Interviewer: A tryptophan stands out in this site on N-acetyltransferase YoaA, from the Bacteroidota/Chlorobiota group. The binder is a 67-residue minibinder.

The target sequence is: MNFIPFPNLQTDRLLLRQLKKEDANSILFLRSDAIVNKYVKRPKTDTVQDAIDFINKINNGIIEHDWIFWGITINGNPDLIGTICLWNFSEDQKIAEIGYDLHPEFHKKGIMNEALNSILNYGYKSLNLEIVEAYTHKNNEASKNLLFNNGFHLIEHKIDKDNLDNIIFALELF

The starting design is: MSEDERRRRFEEARDILAGDPRSNSFRSAEADEELRAYLRRRRESGEARLSLREQDAKREGLPVRRR

How do they meet?

Designer: The binder's first helix lies against that tryptophan, target Trp87, followed by a loop near target Glu97 and a second helix along target Ile95. All structures and verdicts on binding here are computed, and none rests on experiment. Each step is compared with the best design so far.

Interviewer: What does S23F+N24Y+L39Y do to the binder?

Designer: It is predicted to be strongly deleterious. Originally, binder Ser23 hydrogen-bonds to target Asn88 and Glu97, Asn24 lies against target Asp162, and Leu39 fits against target Ile131 and His153. The variant cannot be placed reliably. The aromatic rings may crowd these spots, but none can be blamed individually.

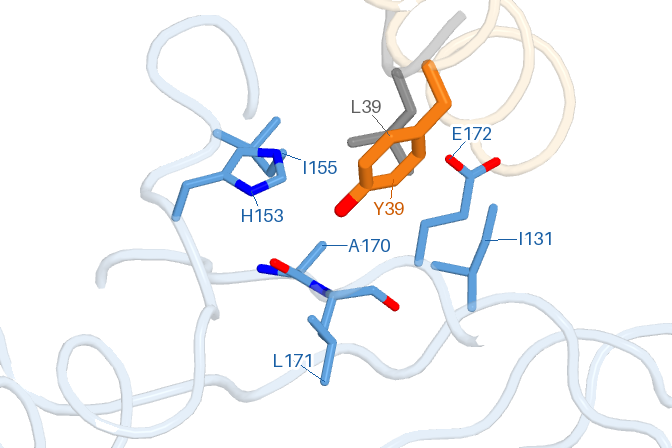
L39Y is shown with the old side chain gray, the new one orange, and target residues including Ile131, His153 and Glu172 blue. These views use one predicted model apiece and draw its polar contacts as dashes; the text follows the consensus of the predictions, so the two can differ.

Interviewer: And A13V+D32G?

Designer: The calculation strongly disfavors it, and again no dependable placement emerges. Binder Ala13 sits against target Trp67 and Trp87, where a branched valine may not fit. Binder Asp32 rests on target Ile95, and glycine could loosen its helix.

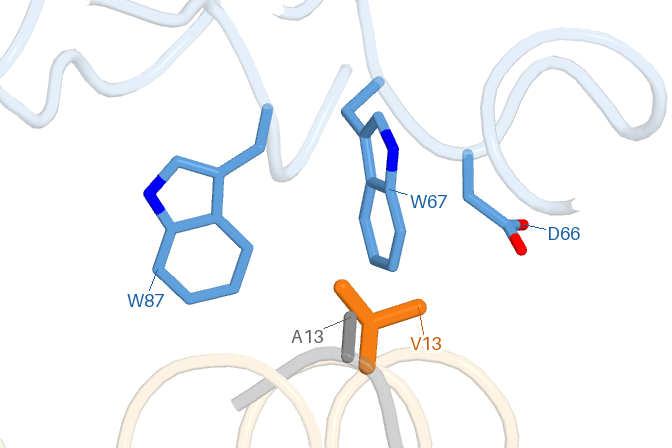
A13V is shown with target Asp66, Trp67 and Trp87.

Interviewer: How does D20R+P21R+N24R fare?

Designer: It is less likely to bind, by the model. The binder shifts, losing the hydrogen bonds from its Asp20 to target Thr136 and Asn140, and the fit of its Pro21 against target Gly99 and Tyr100. Arg24 gains a salt bridge to target Glu97, apparently too little compensation.

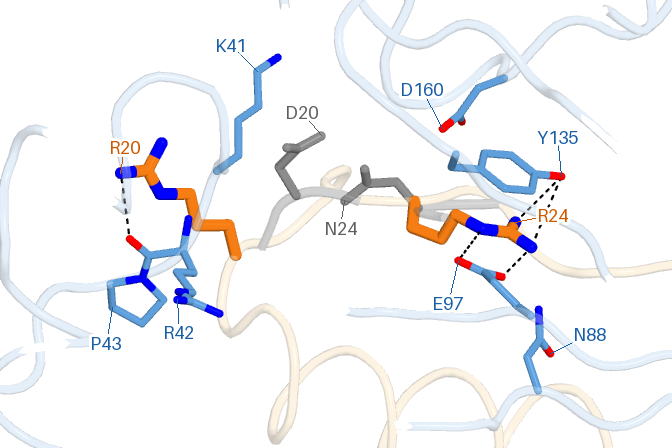
N24R and D20R appear with target Arg42, Pro43, Glu97 and Tyr135.

Interviewer: What about A18M+R22K?

Designer: This pair is predicted to be beneficial and gives the new best design so far. Binder Arg22 lies on target Trp87 but close to the positive target Arg42, whereas Lys22 settles against target Asp162, which may relieve repulsion. Met18 only grazes the target and lacks alanine's backbone hydrogen bond to target Arg42. Neither substitution can take sole credit.

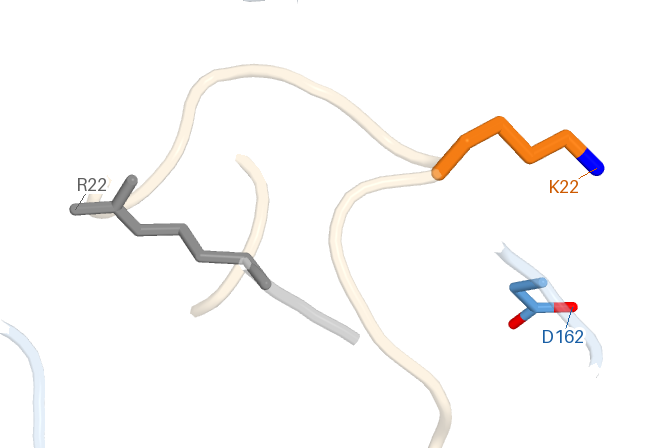
R22K is shown beside target Asp162, with the old binder laid onto the new pose.

Interviewer: From there, what does I16Y+K22H+K58R do?

Designer: It is disfavored by the calculation. Binder Tyr16 keeps the backbone hydrogen bond to target Arg31 but loses isoleucine's contact with target Trp67. His22 loses the backbone bond to target Asn163, and either loss could matter. Binder position 58 has no lasting contact with either side chain.

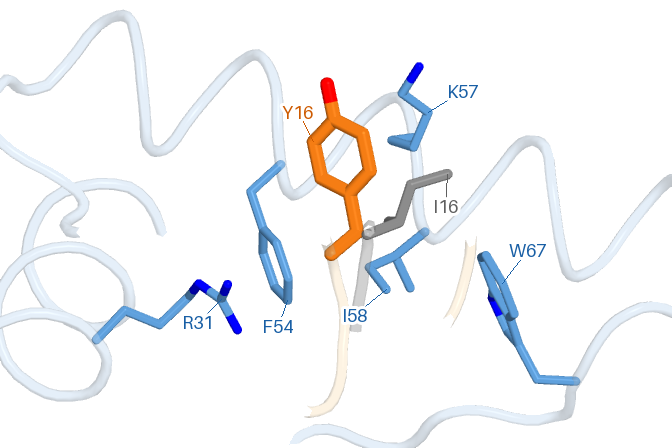
I16Y is shown among target Arg31, Phe54, Lys57 and Trp67.

Interviewer: And K22L+R49K?

Designer: That is predicted to be deleterious. Binder Leu22 stays against target Asp162 but has no charge to complement it, and the bond to target Asn163 goes, as does binder Arg14's salt bridge to that aspartate. Lys49 gains a hydrogen bond to the backbone of target Phe152, seemingly not enough.

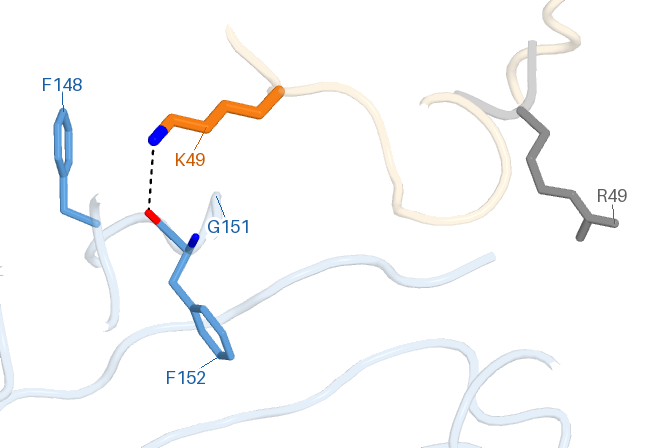
R49K appears with target Phe148, Gly151 and Phe152, the old binder overlaid on the new pose.

Interviewer: What comes of D20E+D32A+S45R?

Designer: The design is more likely to bind, by the model, so all three carry forward. Binder Glu20 and Gly19 now pair backbone to backbone with target Lys41, and binder Ile16 gains target Phe54. Ala32 makes lighter contact with target Ile95, while position 45 stays off the interface. The loop's new seating may explain the gain, though no substitution is isolated.

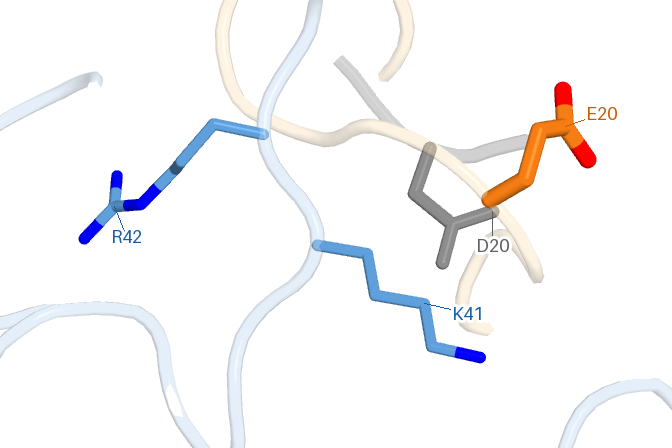
D20E is shown beside target Lys41 and Arg42.

Interviewer: What happens with P21T+K22R?

Designer: It is predicted to be neutral and is not kept. Where binder Pro21 rests on target Asn163, Thr21 hydrogen-bonds to target Lys41, Asn163 and Asn166. Unlike the loosely engaged lysine, Arg22 lies against target Trp87 and Tyr135 and forms a salt bridge with target Glu97. Binder Gly19 and Asn24 lose backbone bonds, perhaps cancelling the gains.

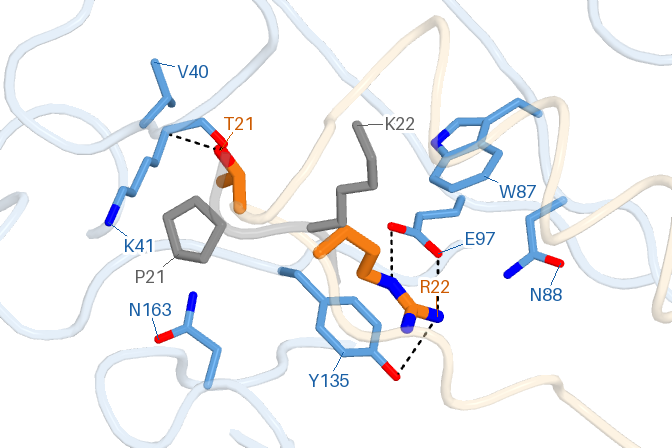
P21T and K22R appear with target Lys41, Trp87, Glu97 and Tyr135, the old binder overlaid on the new pose.

Interviewer: And K22R+N24R?

Designer: The calculation disfavors it. Here binder Arg24 takes the spot by target Trp87, Glu97 and Tyr135, while Arg22 merely brushes target Asp162. The apparent price is the hydrogen bonding from binder Asn24 to target Asp160 and Asp162, and from binder Ser25 to target Asn88 and Glu97.

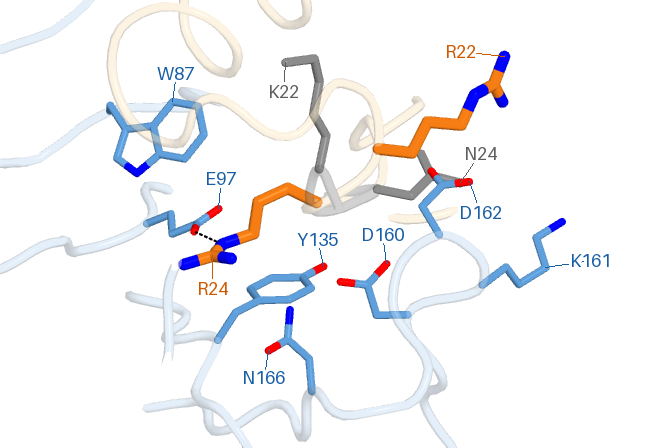
N24R and K22R are shown with target Trp87, Glu97, Tyr135 and Asp162.

Interviewer: How about K22I+R36K+L50I?

Designer: It is about as likely to bind, by the model, so the best design so far stands. Binder Ile22 and Ile50 touch the target as lightly as their predecessors. Lys36 keeps the salt bridge to target Asp92 but not to target Glu130, while binder Arg49 gains one to target Glu172, possibly an even trade.

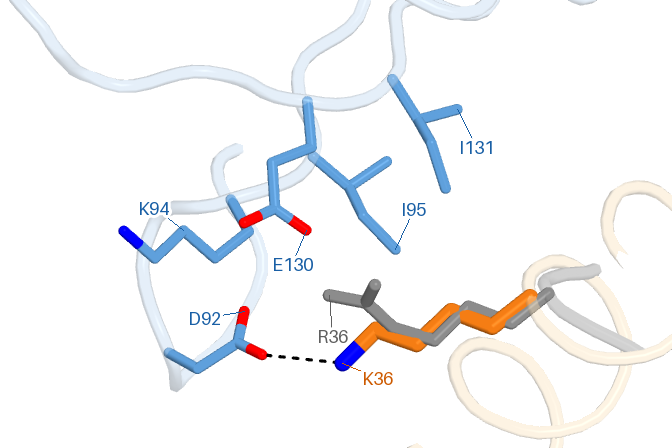
R36K is shown with target Asp92, Ile95 and Glu130.

Interviewer: What does M18A+P21Y+A32D give?

Designer: A design less likely to bind, by the model. Binder Tyr21 gives up proline's contact with target Asn163 and only skims target Tyr135 and Thr136, and binder Ser25 loses its bond to target Glu97. Ala18 stays peripheral, and Asp32 rests on target Ile95 again. The ring may disturb the loop, but the reversions could contribute.

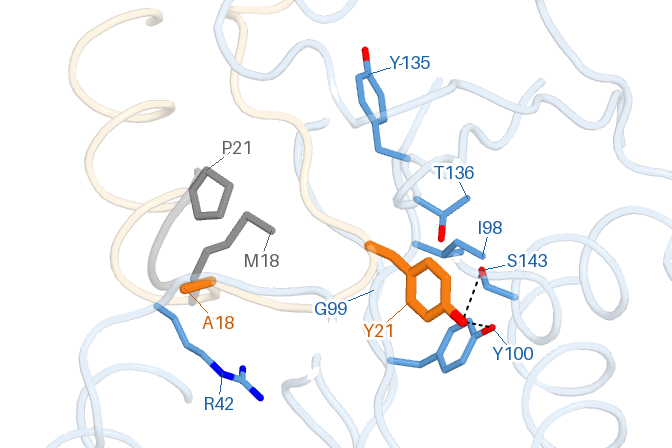
P21Y and M18A appear with target Arg42, Tyr135 and Thr136, the old binder overlaid on the new pose.

Interviewer: And R49M+L50M+D56S?

Designer: The calculation neither favors nor disfavors it, and it is set aside. All three binder positions disengage, which removes Arg49's hydrogen bonds to target Phe148 and His153. That suggests these contacts add little overall.

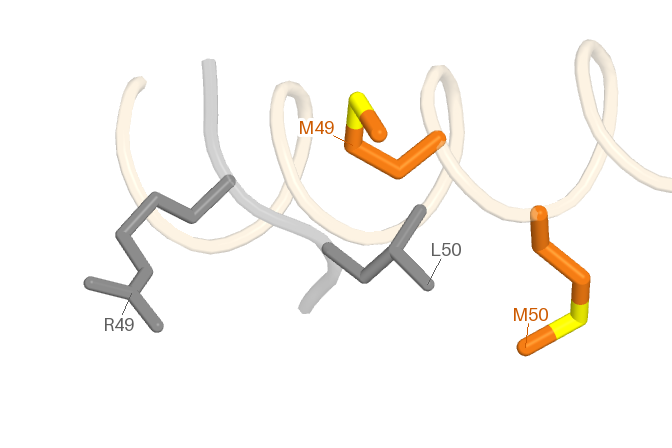
R49M and L50M are shown with the old binder overlaid on the new pose and no target residue close enough to draw.

Interviewer: What about M18Y+G19Y+R27M?

Designer: This step is predicted to be neutral, so nothing carries forward. Binder Tyr18 gains target Val40 and Trp87, and Tyr19 lies along target Lys41 to Pro43. Met27 stays against target Ile95 but cannot make arginine's salt bridge to target Glu133. Added packing may balance the lost charge pair.

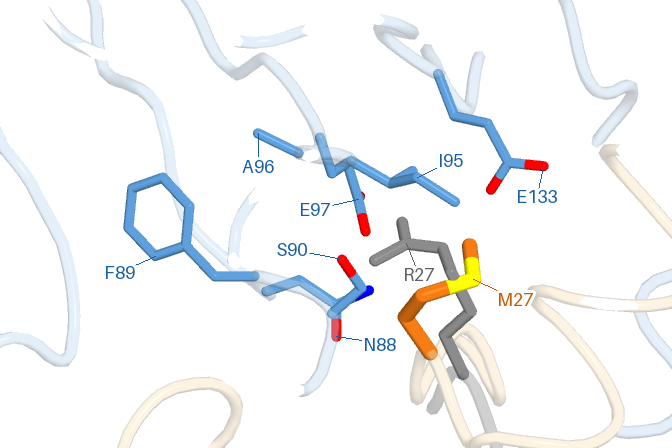
R27M is shown with target Asn88, Ser90, Ile95 and Glu133.

Interviewer: How does I16L+E20P+N24R turn out?

Designer: It is strongly disfavored by the calculation. Binder Leu16 keeps isoleucine's contacts. Pro20 has no amide hydrogen to donate, and both it and Gly19 lose their backbone pairing with target Lys41, a plausible cause. Arg24 also leaves target Asp160 and Asp162 for target Glu97, so proline may not act alone.

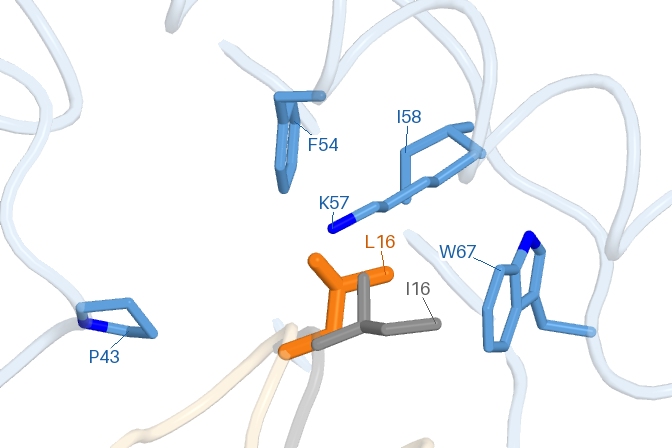
I16L is shown among target Phe54, Lys57 and Trp67.

Interviewer: And I16F+N24R+A48G?

Designer: Together they are predicted to be deleterious. Binder Phe16 reaches target Ile58 but loses the backbone bond to target Arg31. Arg24 pairs with target Glu97, and binder Ser25 again loses its bonds to target Asn88 and Glu97, suggesting competition for that space. Gly48 drops a faint contact with target His153.

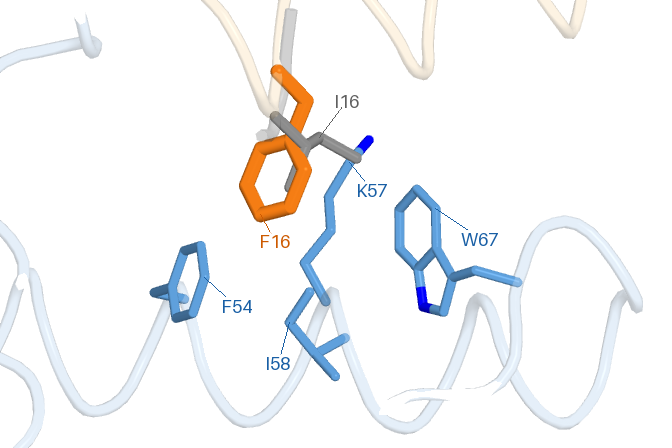
I16F is shown among target Phe54, Lys57, Ile58 and Trp67.

Interviewer: What comes of P21T+K22R+R49G?

Designer: It is favored by the calculation and becomes the best design so far. Binder Thr21 again bonds to target Lys41, Asn163 and Asn166, and Arg22 engages target Trp87, Glu97 and Tyr135. That pair alone is neutral, so R49G makes the difference in this setting. Yet Gly49 gives up arginine's hold on target Phe148 and His153, so its contacts don't explain the gain. Glycine's flexibility might help the following helix settle.

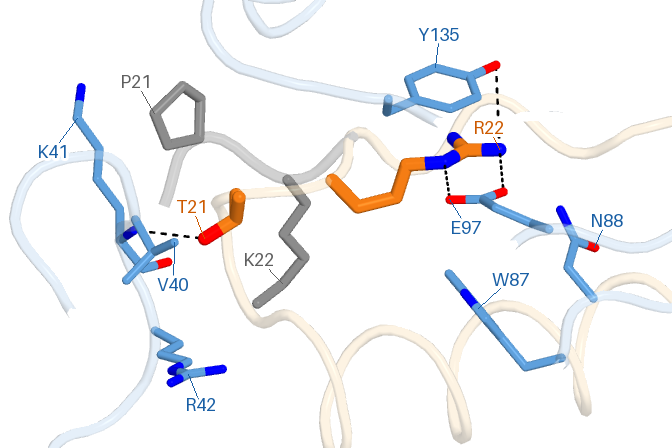
P21T and K22R appear with target Val40, Lys41, Trp87 and Glu97, the old binder overlaid on the new pose.

Interviewer: What does A29E+L52Y do?

Designer: The model finds it about equally likely to bind, and it is not kept. Binder Tyr52 preserves leucine's contacts, adding target Tyr124 and a hydrogen bond to target Asn121. Glu29 presses against target Glu91, which alanine only grazes, and the like charges may offset that gain.

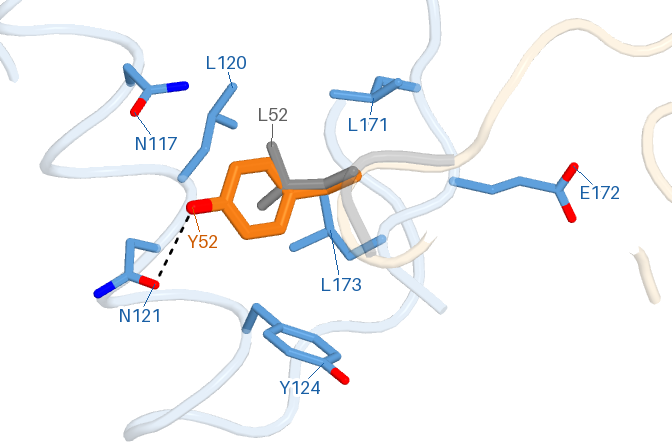
L52Y is shown with target Leu120, Asn121, Tyr124 and Leu173.

Interviewer: And L17P+E20K+R67F?

Designer: That design is far less likely to bind, by the model. Binder Pro17 loses leucine's contacts with target Trp67 and Phe69 and its backbone bond to target Arg31, and may distort the helix. Lys20 leaves target Lys41 for target Glu97, while Phe67 forfeits arginine's salt bridge to target Glu172. Any of these could contribute.

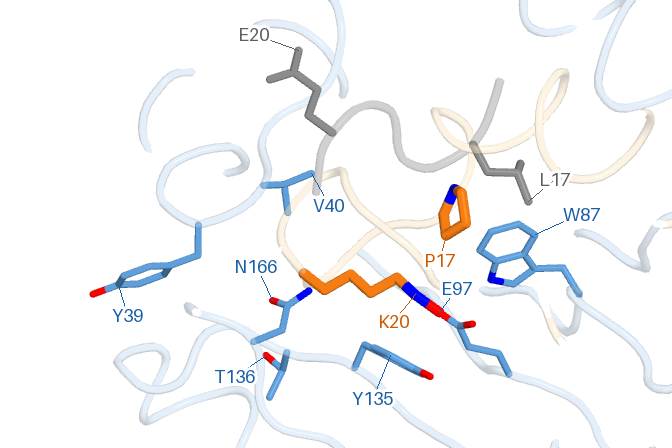
L17P and E20K are shown with target Val40, Trp87, Glu97 and Tyr135.

Interviewer: Which design is best overall?

Designer: The one carrying A18M+D20E+P21T+D32A+S45R+R49G, with position 22 back at arginine. By the model, it is far more likely to bind than the start, and its interface is confidently predicted.

Its sequence is: MSEDERRRRFEEARDILMGETRSNSFRSAEAAEELRAYLRRRRERGEAGLSLREQDAKREGLPVRRR

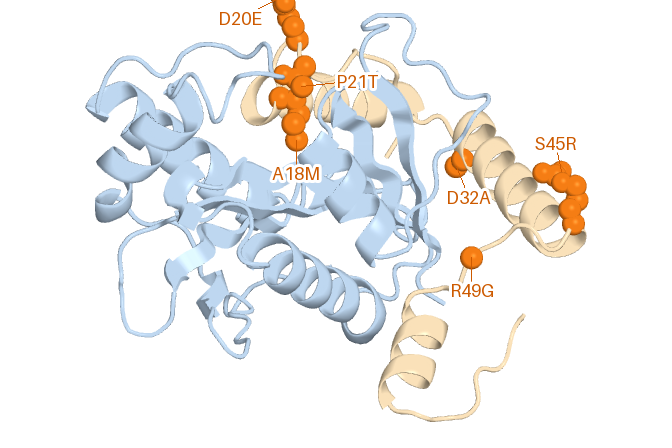
The whole final complex shows the target pale blue, the binder pale orange, and side chains that differ from the start as orange spheres.

Interviewer: So what does this target want from a binder?

Designer: The predictions favor a hydrophobic helix face, binder Phe10, Ala13, Ile16 and Leu17, over the aromatic patch around target Trp67 and Trp87. In the loop, they favor backbone pairing from binder positions 20 and 21 to target Lys41. With a small polar threonine at 21, binder Arg22 can reach target Glu97 and Tyr135.

Further along, positive side chains meet an acidic surface: binder Arg27 pairs with target Glu133, Arg36 with target Asp92 and Glu130, and Arg43 and Arg67 with target Glu172, although not every bridge seems essential. Binder Leu35, Leu39 and Leu52 supply nonpolar packing, and glycine is favored at 49 alongside that loop.

The calculation disfavors combinations that put proline at binder position 17 or 20, arginine at 24, aromatic rings at 16, or extra bulk at 13, 23 and 39. Those warnings are inferences from grouped substitutions, but they suggest avoiding new contacts that come at the cost of the loop's hydrogen bonds or the helix's close fit.